Designing an antibody Fv against a Streptomyces tail terminator

The target was a tail terminator protein from Streptomyces, or possibly one domain of it, with this sequence: MTAYLLPDSEAIVIEAVGVYLDKEFGVKPTIRVAMPNDWYDLFPLVMIRKSSGTARDSNHLDAGVFTVHAFHNSRREASLLARQVRASLKAACTERFRSKSEPGNPGLSHFKEVTGPLYSPGDTQLNHPDVHRFVASYIVHSHR

The binder was an antibody Fv, which began as follows: VH: QVQLQESGPGLVKPSETLSLTCTVSGFSLTDSSLHWVRQAPGKGLEWLGVIYSDRNTLYNTPFTSRLTISVDTSKNQFSLKLSSVTAADTAVYYCARMLRQIFSHWGQGTLVTVSS VL: EIVLTQSPDFQSVTPKEKVTITCRASQSILKQLHWYQQKPDQSPKLLIKHASTLESGIPSRFSGSGSGTDFTLTINSLEAEDAATYYCQQSFTQLRTFGQGTKLEIK

Co-folded model of the target and the binder:
């Protein structure tokens, strides 16, 4: 692929979350933007998806809503992971994190909590009693 | 029906690259996390790393600079390369499939000796 | 990194005896602890999953217990074929770790 792409806001967000989880809390969960086929083997797992927002082309600012799923083998550990992700993403936005992996070193600049971490086991609890999930949503701005 | 089998040279010279292949059958490489584990003679099991179904990898800390795990789906194979080997890398190497967070299936193991 | 410490490292045992092997984790791993048997020149074989669940085809003389940091593998009425090395393995983190092993020999 030889074309230059605009920054991938999901890529920037998962990079920032990984950096700040390690820096602030010393934890290194699996972080993904989609659920892989072997997801049950990837715990502790953070899955982050852009779920809405103005992902359509604004000139230099992308205001997205990101849904964060935090998975672990107990409710207490899943709650902790979810709260650590919130703190990490907030810190990354406050400190104006700049991506090292995306072309042009794009950054983050705004954080707003839409829905804080809520326990959301869904149907997975019935088939997998050691699967626990918290879900949250955040507005995050990304820019060049 | 699930089978894993290691193959590769049994002797590798110091400072060279150890290269092994695991051939699998009875499951799809795209649906499982695939692991390498080794065991030095007379010693315990040591986990080396994993390649996940989405092709991301995770390596045990002592090996992050030397280890590469990869997949060739067209051949039903995944591979290990360990660079700059020394006598300390002499071991039986196992490939293994993880299901539900346990090593459910193991290859037979292959001994690799690092010697001049 | 989660360190698993097994005890004892080695034990010489008489057939029909009860044998207890322990595994201690450096932090709580809930019930994410699994036991494997390895006979000489063989691959490890799963015995117990999630601390206490016996794998299909494993004799009922094997049992497991524990949660948190302290785990036990028990062999009730040891048989000669149980001479092997036993390993615990944790799955609480993605950096999988094994205990150092417990070798059982028949006296």
């Amino acid at each position: 692929m030889t074309a230059y792409l605009l920054p991938d806001s999901e890529a920037i967000v998962i990079e920032a979350v990984g950096v700040y989880l390690d820096k602030e809390f010393g934890v290194k969960p699996t972080i993904r933007v989609a659920m892989p086929n072997d997801w049950y083997d990837l715990f502790p797992l953070v899955m982050i998806r852009k779920s809405s927002g103005t992902a359509r082309d604004s000139n230099h600012l992308d205001a997205g809503v990101f849904t964060v799923h935090a998975f672990h083998n107990s409710r207490r550990e899943a709650s902790l992971l979810a709260r650590q992700v919130r703190a990490s993403l907030k810190a990354a936005c406050t400190e104006r994190f700049r991506s090292k992996s995306e072309p042009g070193n794009p950054g983050l600049s705004h954080f707003k909590e839409v829905t804080g971490p809520l326990y959301s086991p869904g149907d997975t609890q019935l088939n997998h009693p050691d699967v626990h999930r918290f879900v949250a949503s955040y507005i995050v701005h990304s820019h060049r | 029906q699930v089978q894993l089998q290691e193959s590769g040279p049994g002797l590798v010279k110091p400072s060279e690259t150890l290269s092994l292949t695991c051939t699998v059958s009875g499951f799809s490489l795209t649906d499982s996390s695939l692991h390498w584990v080794r065991q030095a003679p007379g010693k315990g099991l040591e986990w080396l790393g994993v390649i996940y179904s989405d092709r991301n990898t995770l390596y045990n800390t002592p090996f992050t600079s030397r280890l590469t795990i990869s997949v060739d789906t067209s051949k039903n194979q995944f591979s290990l390369k360990l660079s700059s080997v020394t006598a300390a890398d002499t071991a039986v190497y196992y490939c293994a499939r993880m299901l539900r967070q346990i090593f459910s299936h193991w290859g037979q193991g292959t001994l690799v000796t690092v010697s001049s | 990194e989660i360190v698993l410490t097994q005890s004892p490292d080695f034990q010489s045992v008489t057939p029909k005896e009860k044998v207890t092997i322990t595994c201690r984790a450096s932090q709580s791993i809930l019930k994410q602890l699994h036991w494997y048997q390895q006979k000489p020149d063989q691959s490890p074989k799963l015995l117990i999953k999630h601390a206490s669940t016996l794998e299909s085809g494993i004799p009922s003389r094997f049992s497991g217990s524990g949660s948190g940091t302290d785990f036990t593998l028990t062999i009730n009425s040891l048989e000669a074929e149980d001479a092997a090395t036993y390993y615990c393995q944790q799955s609480f983190t993605q950096l999988r770790t094994f205990g150092q092993g417990t070798k059982l020999e028949i006296k």

The site centred on the target's loop and helix residues from P36 to P44, including the acidic D38 and D41, with K28, T30, R32, H72, N73 and E77 around them. Binder residues carry the label VH or VL, unlabelled residues are the target's, and numbering runs sequentially along each chain. All structures and binding changes came from computation, and none was measured.

Each variant was built on the best design so far, the reference, and compared with it.

The first variant changed S to Y at VH position 53 and Q to T at VL position 32. It ranked far lower than the starting design. VH S53 had hydrogen-bonded to D38, and VL Q32 had rested against N73. The variant could not be placed reliably, so crowding by the tyrosine was only a possible cause.

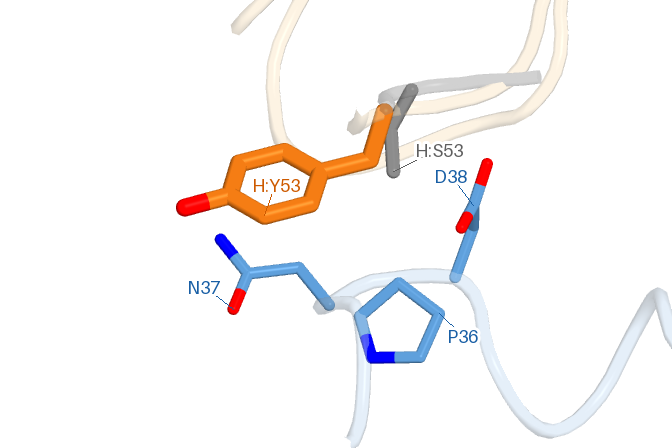
S to Y at VH position 53, with the old side chain gray, the new one orange, and target residues P36, N37 and D38 blue. Throughout, dashed lines are the polar contacts of just the one model drawn; the text goes by what most predictions agree on, which may be fewer bonds.

Next came three VH mutations: S to T at position 32, S to Y at 33 and S to F at 53. They were predicted to destabilize the complex greatly. VH S33 and VH S53 had both hydrogen-bonded to D38, which VH S32 only grazed. No dependable pose emerged, but a second loss with a ring at VH 53 suggested limited room there.

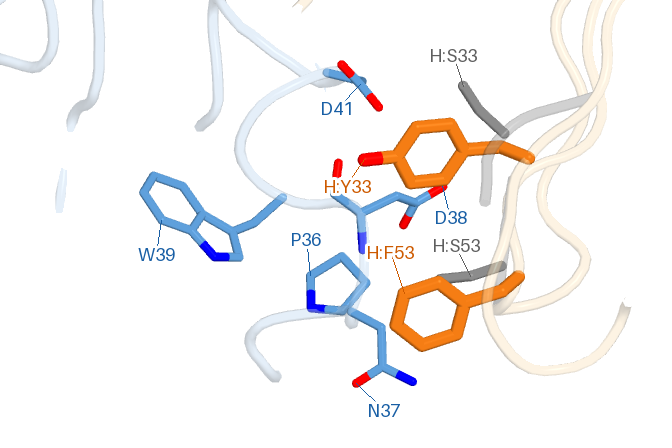
S to F at VH position 53 and S to Y at VH 33, overlaid on the reference pose near N37, D38 and D41.

Changing R to N at VH position 100 was predicted to be helpful. Like the arginine, this CDR-H3 asparagine lay against Y40 and bonded to D41 through its backbone, while VH S33 lost its backbone bond to D38. The contacts did not explain the gain. This variant became the reference.

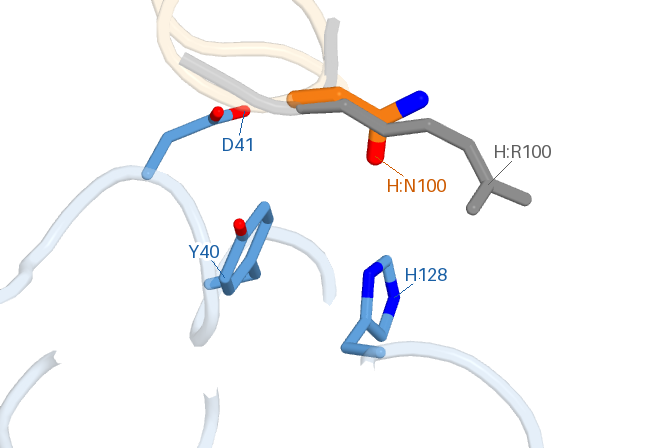
R to N at VH position 100, beside Y40, D41 and H128.

Pairing S to Y at VH position 32 with N to G at VH position 56 was predicted to be harmless. VH 32 still only brushed D38, and the glycine gave up most of the asparagine's contact with R32. Neither position seemed to contribute much, and the reference stayed.

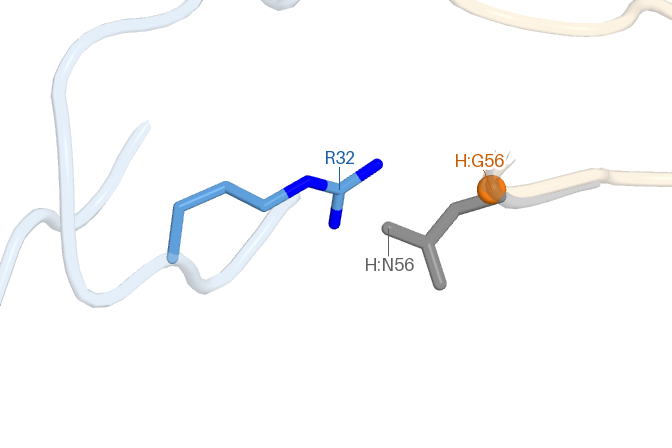
N to G at VH position 56, beside R32.

With L to E at VH position 99, the ranking was essentially unchanged. Both side chains hardly reached D41, perhaps explaining why an added negative charge was tolerated near an aspartate. VH S33 regained its backbone bond to D38, but the mutation was not kept.

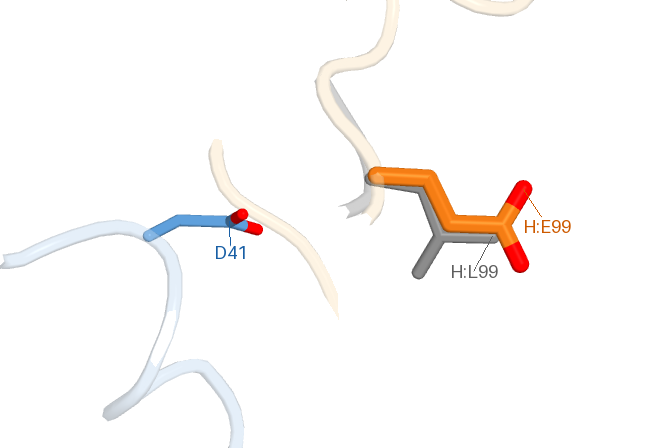
L to E at VH position 99, near D41.

A variant with S to T at VH position 32 and F to V at VL position 92 was expected to be a weaker binder. The phenylalanine had lain against H72 and E77, whereas valine only skimmed F43, P44 and H72. VH D54 also lost contact with P36. Since VH 32 remained peripheral, the missing ring was the likelier cause.

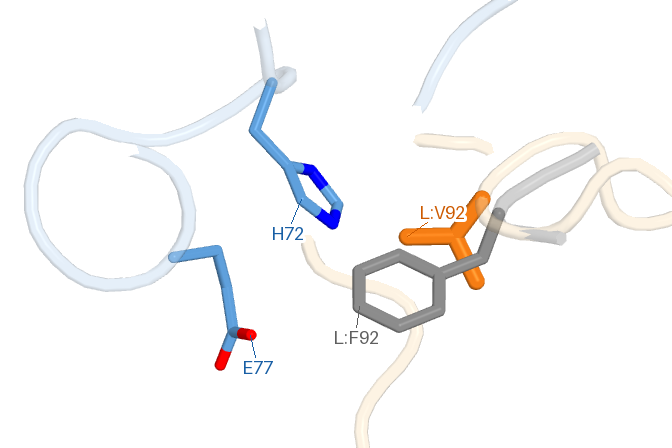
F to V at VL position 92, with H72 and E77.

Together, L to S at VH position 99 and Q to N at VL position 94 were predicted to stabilize the complex. VL Q94, though hydrogen-bonded in the starting model, made only glancing contacts in the current reference. The shorter asparagine bonded to T30 and the backbone of K28, while VH 99 stayed marginal. A better-placed amide was a plausible reason, although neither mutation was tested alone. Both were carried forward.

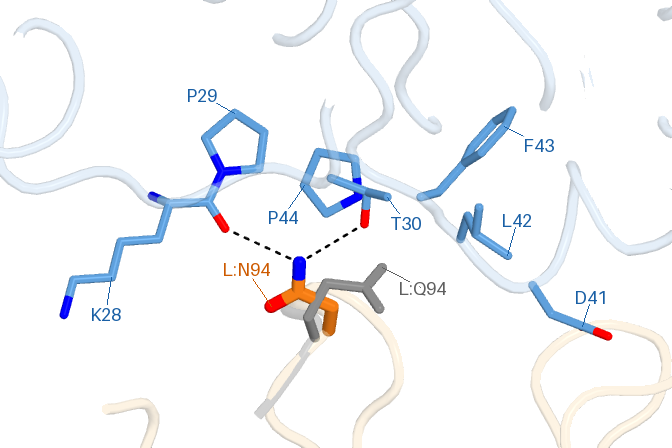
Q to N at VL position 94, with K28, T30, L42, F43 and P44.

On its own, Y to H at VH position 52 ranked about level with the reference. Histidine kept a ring against L42 and added a hydrogen bond to D38. That bond may merely have offset the cost of taking polar groups out of water. The reference was retained.

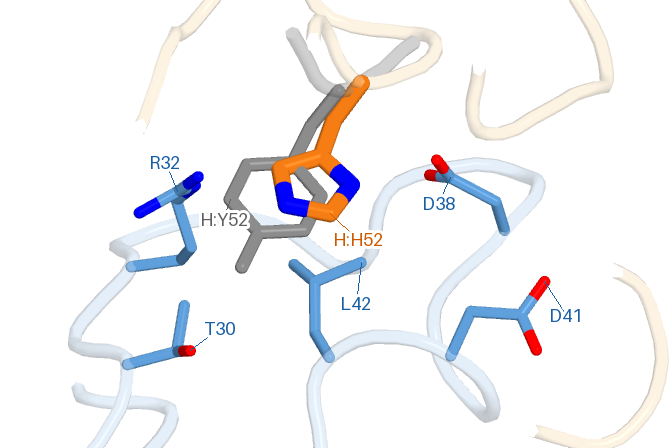
Y to H at VH position 52, with R32, D38 and L42.

Another variant combined S to T at VH position 32, N to R at VL position 94 and R to W at VL position 96. The set was predicted to be very harmful. Arginine at VL 94 kept the bond to T30 but lost the one to K28. VL R96 had donated a hydrogen bond to the backbone of D41, whereas tryptophan scarcely met D41 and F43. Losing these CDR-L3 bonds probably mattered, though their shares could not be separated.

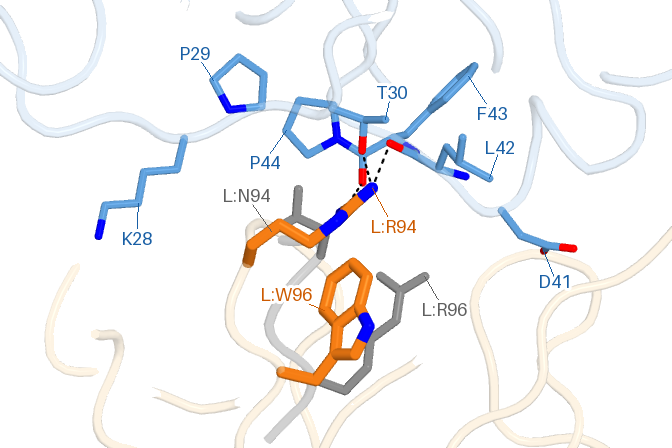
N to R at VL position 94 and R to W at VL 96, with K28, T30, D41 and F43.

Then came D to G at VH position 31, N to S at VH position 100 and R to W at VL position 96. This variant ranked far lower. In the reference, VH D31 bonded to N37, VH N100 engaged Y40 and D41, and VL R96 bonded to the D41 backbone. The new contacts were too uncertain to read, but tryptophan at VL 96 had again accompanied a large loss.

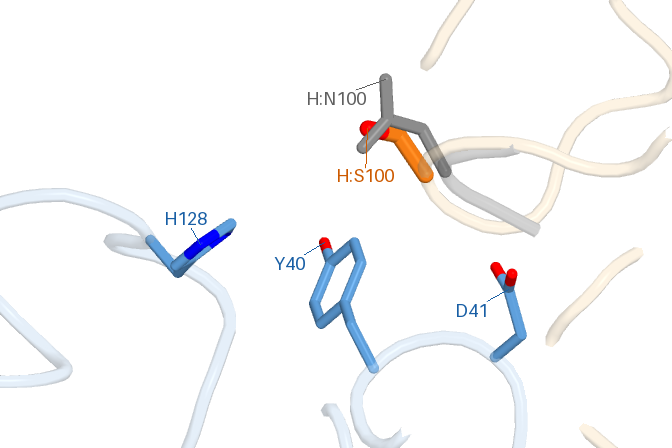
N to S at VH position 100, beside Y40, D41 and H128.

Three VH mutations, L to N at position 34, Y to H at 52 and N to G at 56, gave a variant expected to be a stronger binder. The histidine again bonded to D38 and lay against L42, the glycine largely let go of R32, and VH 34 had no lasting target contact before or after. The latter two mutations had appeared in neutral variants, so the gain might have reflected an indirect effect of VH N34 on loop shape, or the combination. All three entered the reference.

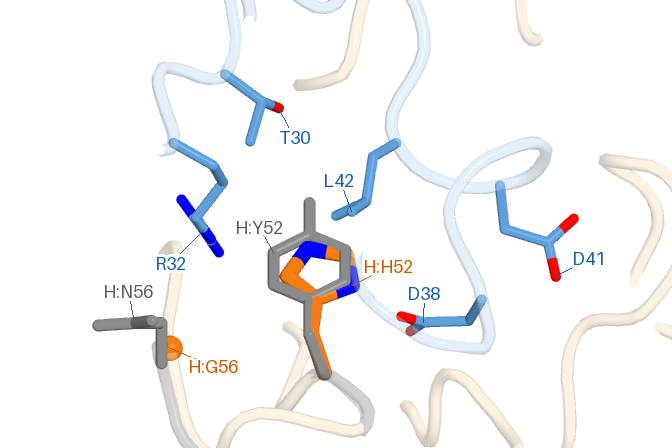
Y to H at VH position 52 and N to G at VH 56, with R32, D38 and L42.

The single mutation F to R at VL position 92 was predicted to be harmful. Arginine replaced the ring's packing with a hydrogen bond to H72 and a salt bridge to E77. Exposed charge pairs compete with water, and a flexible side chain is costly to hold still, so the flat ring probably suited this patch better.

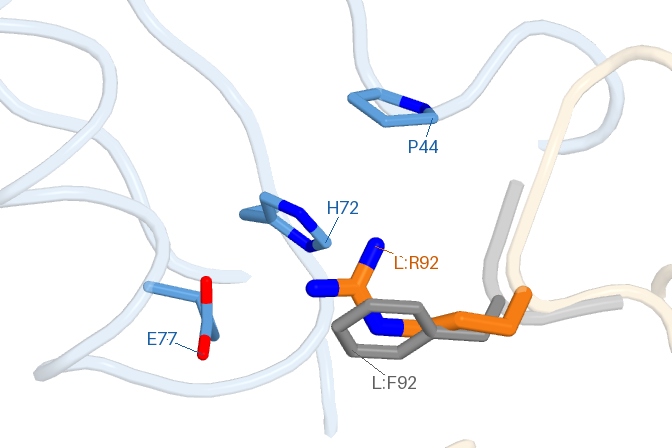
F to R at VL position 92, with P44, H72 and E77.

Combining N to W at VH position 100, F to Y at VL position 92 and N to W at VL position 94 was predicted to destabilize the complex severely. VH W100 kept the old contacts and also reached L126, H128 and V131. VL Y92 stayed against H72 and hydrogen-bonded to E77, and VH S33 gained contact with D41. However, VL W94 lost the bonds to K28 and T30, and VH Q101 no longer rested on Y40. Those losses may have outweighed the added surface.

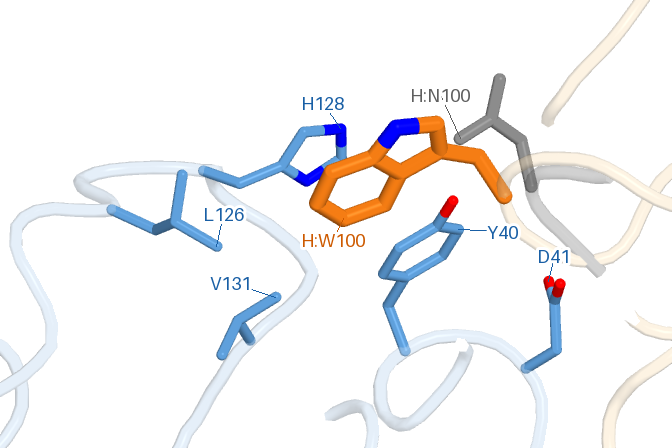
N to W at VH position 100, with Y40, D41, L126, H128 and V131.

With H to Q at VH position 52 and D to A at VH position 54, a much weaker binder was expected. The histidine had engaged D38 and L42, while the aspartate had lain against R32 and P36 and formed a salt bridge with R32. Alanine cannot supply that charge, but without a trustworthy pose neither mutation could be singled out.

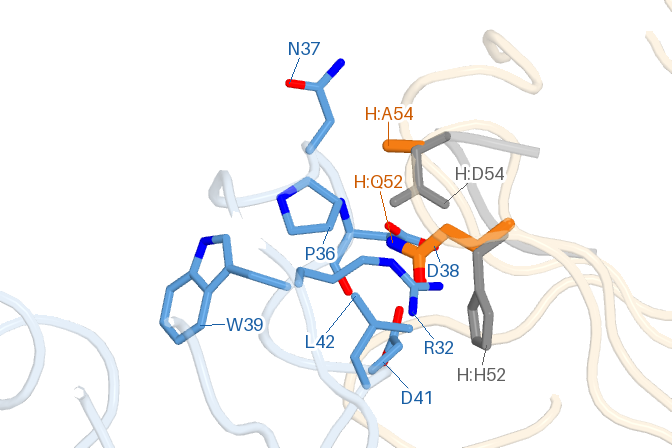
H to Q at VH position 52 and D to A at VH 54, overlaid on the reference pose near R32, P36, D38 and L42.

A variant with G to R at VH position 56, M to L at VH position 98 and N to Q at VL position 94 ranked far lower. VH G56 had sat near R32, VH M98 against D41, and VL N94 had bonded to K28 and T30. The new binding geometry was unresolved. Repulsion from R32, a poorly fitting branched leucine and the longer amide were all possible causes.

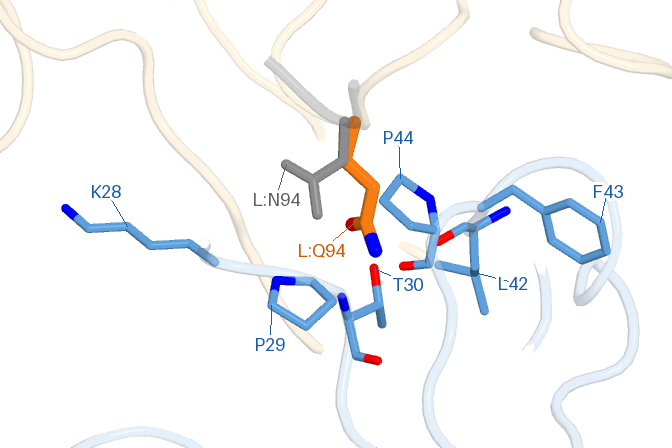
N to Q at VL position 94, overlaid on the reference pose near K28, T30 and F43.

The best design overall was therefore the standing reference: VH: QVQLQESGPGLVKPSETLSLTCTVSGFSLTDSSNHWVRQAPGKGLEWLGVIHSDRGTLYNTPFTSRLTISVDTSKNQFSLKLSSVTAADTAVYYCARMSNQIFSHWGQGTLVTVSS VL: EIVLTQSPDFQSVTPKEKVTITCRASQSILKQLHWYQQKPDQSPKLLIKHASTLESGIPSRFSGSGSGTDFTLTINSLEAEDAATYYCQQSFTNLRTFGQGTKLEIK

It carried N34, H52, G56, S99 and N100 in VH, and N94 in VL. It ranked far higher than the start, with moderate confidence in its predicted interface.

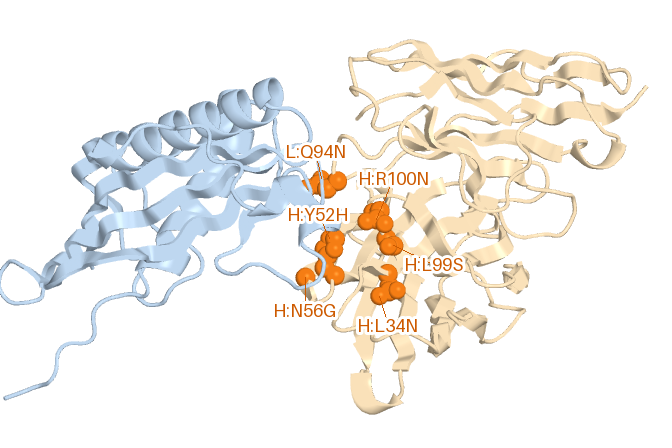
The whole final complex, with the target pale blue, the binder pale orange and side chains that differ from the start as orange spheres.

What did this target want from a binder? Around N37 and D38, the predictions favored compact hydrogen-bonding residues: VH D31, S33 and S53, with VH H52 bonding to D38 while covering L42, and the acidic VH D54 facing R32. Y40 and D41 were held by VH M98, N100 and Q101 and by VL R96, through packing and hydrogen bonds involving backbone atoms. In CDR-L3, the preferred choices were a short amide at VL 94 for K28 and T30, and phenylalanine at VL 92 for H72 and E77. VH 32 and VH 99 appeared more tolerant.

The predictions argued against replacing the ring at VL 92 with valine or arginine. On the weaker evidence of combined mutations, they also disfavored aromatics at VH 53, bulky residues at VL 94, tryptophan at VL 96 and removal of the charge at VH 54. Extra contacts alone did not ensure a higher rank, and the variants that advanced all used smaller side chains than those they replaced.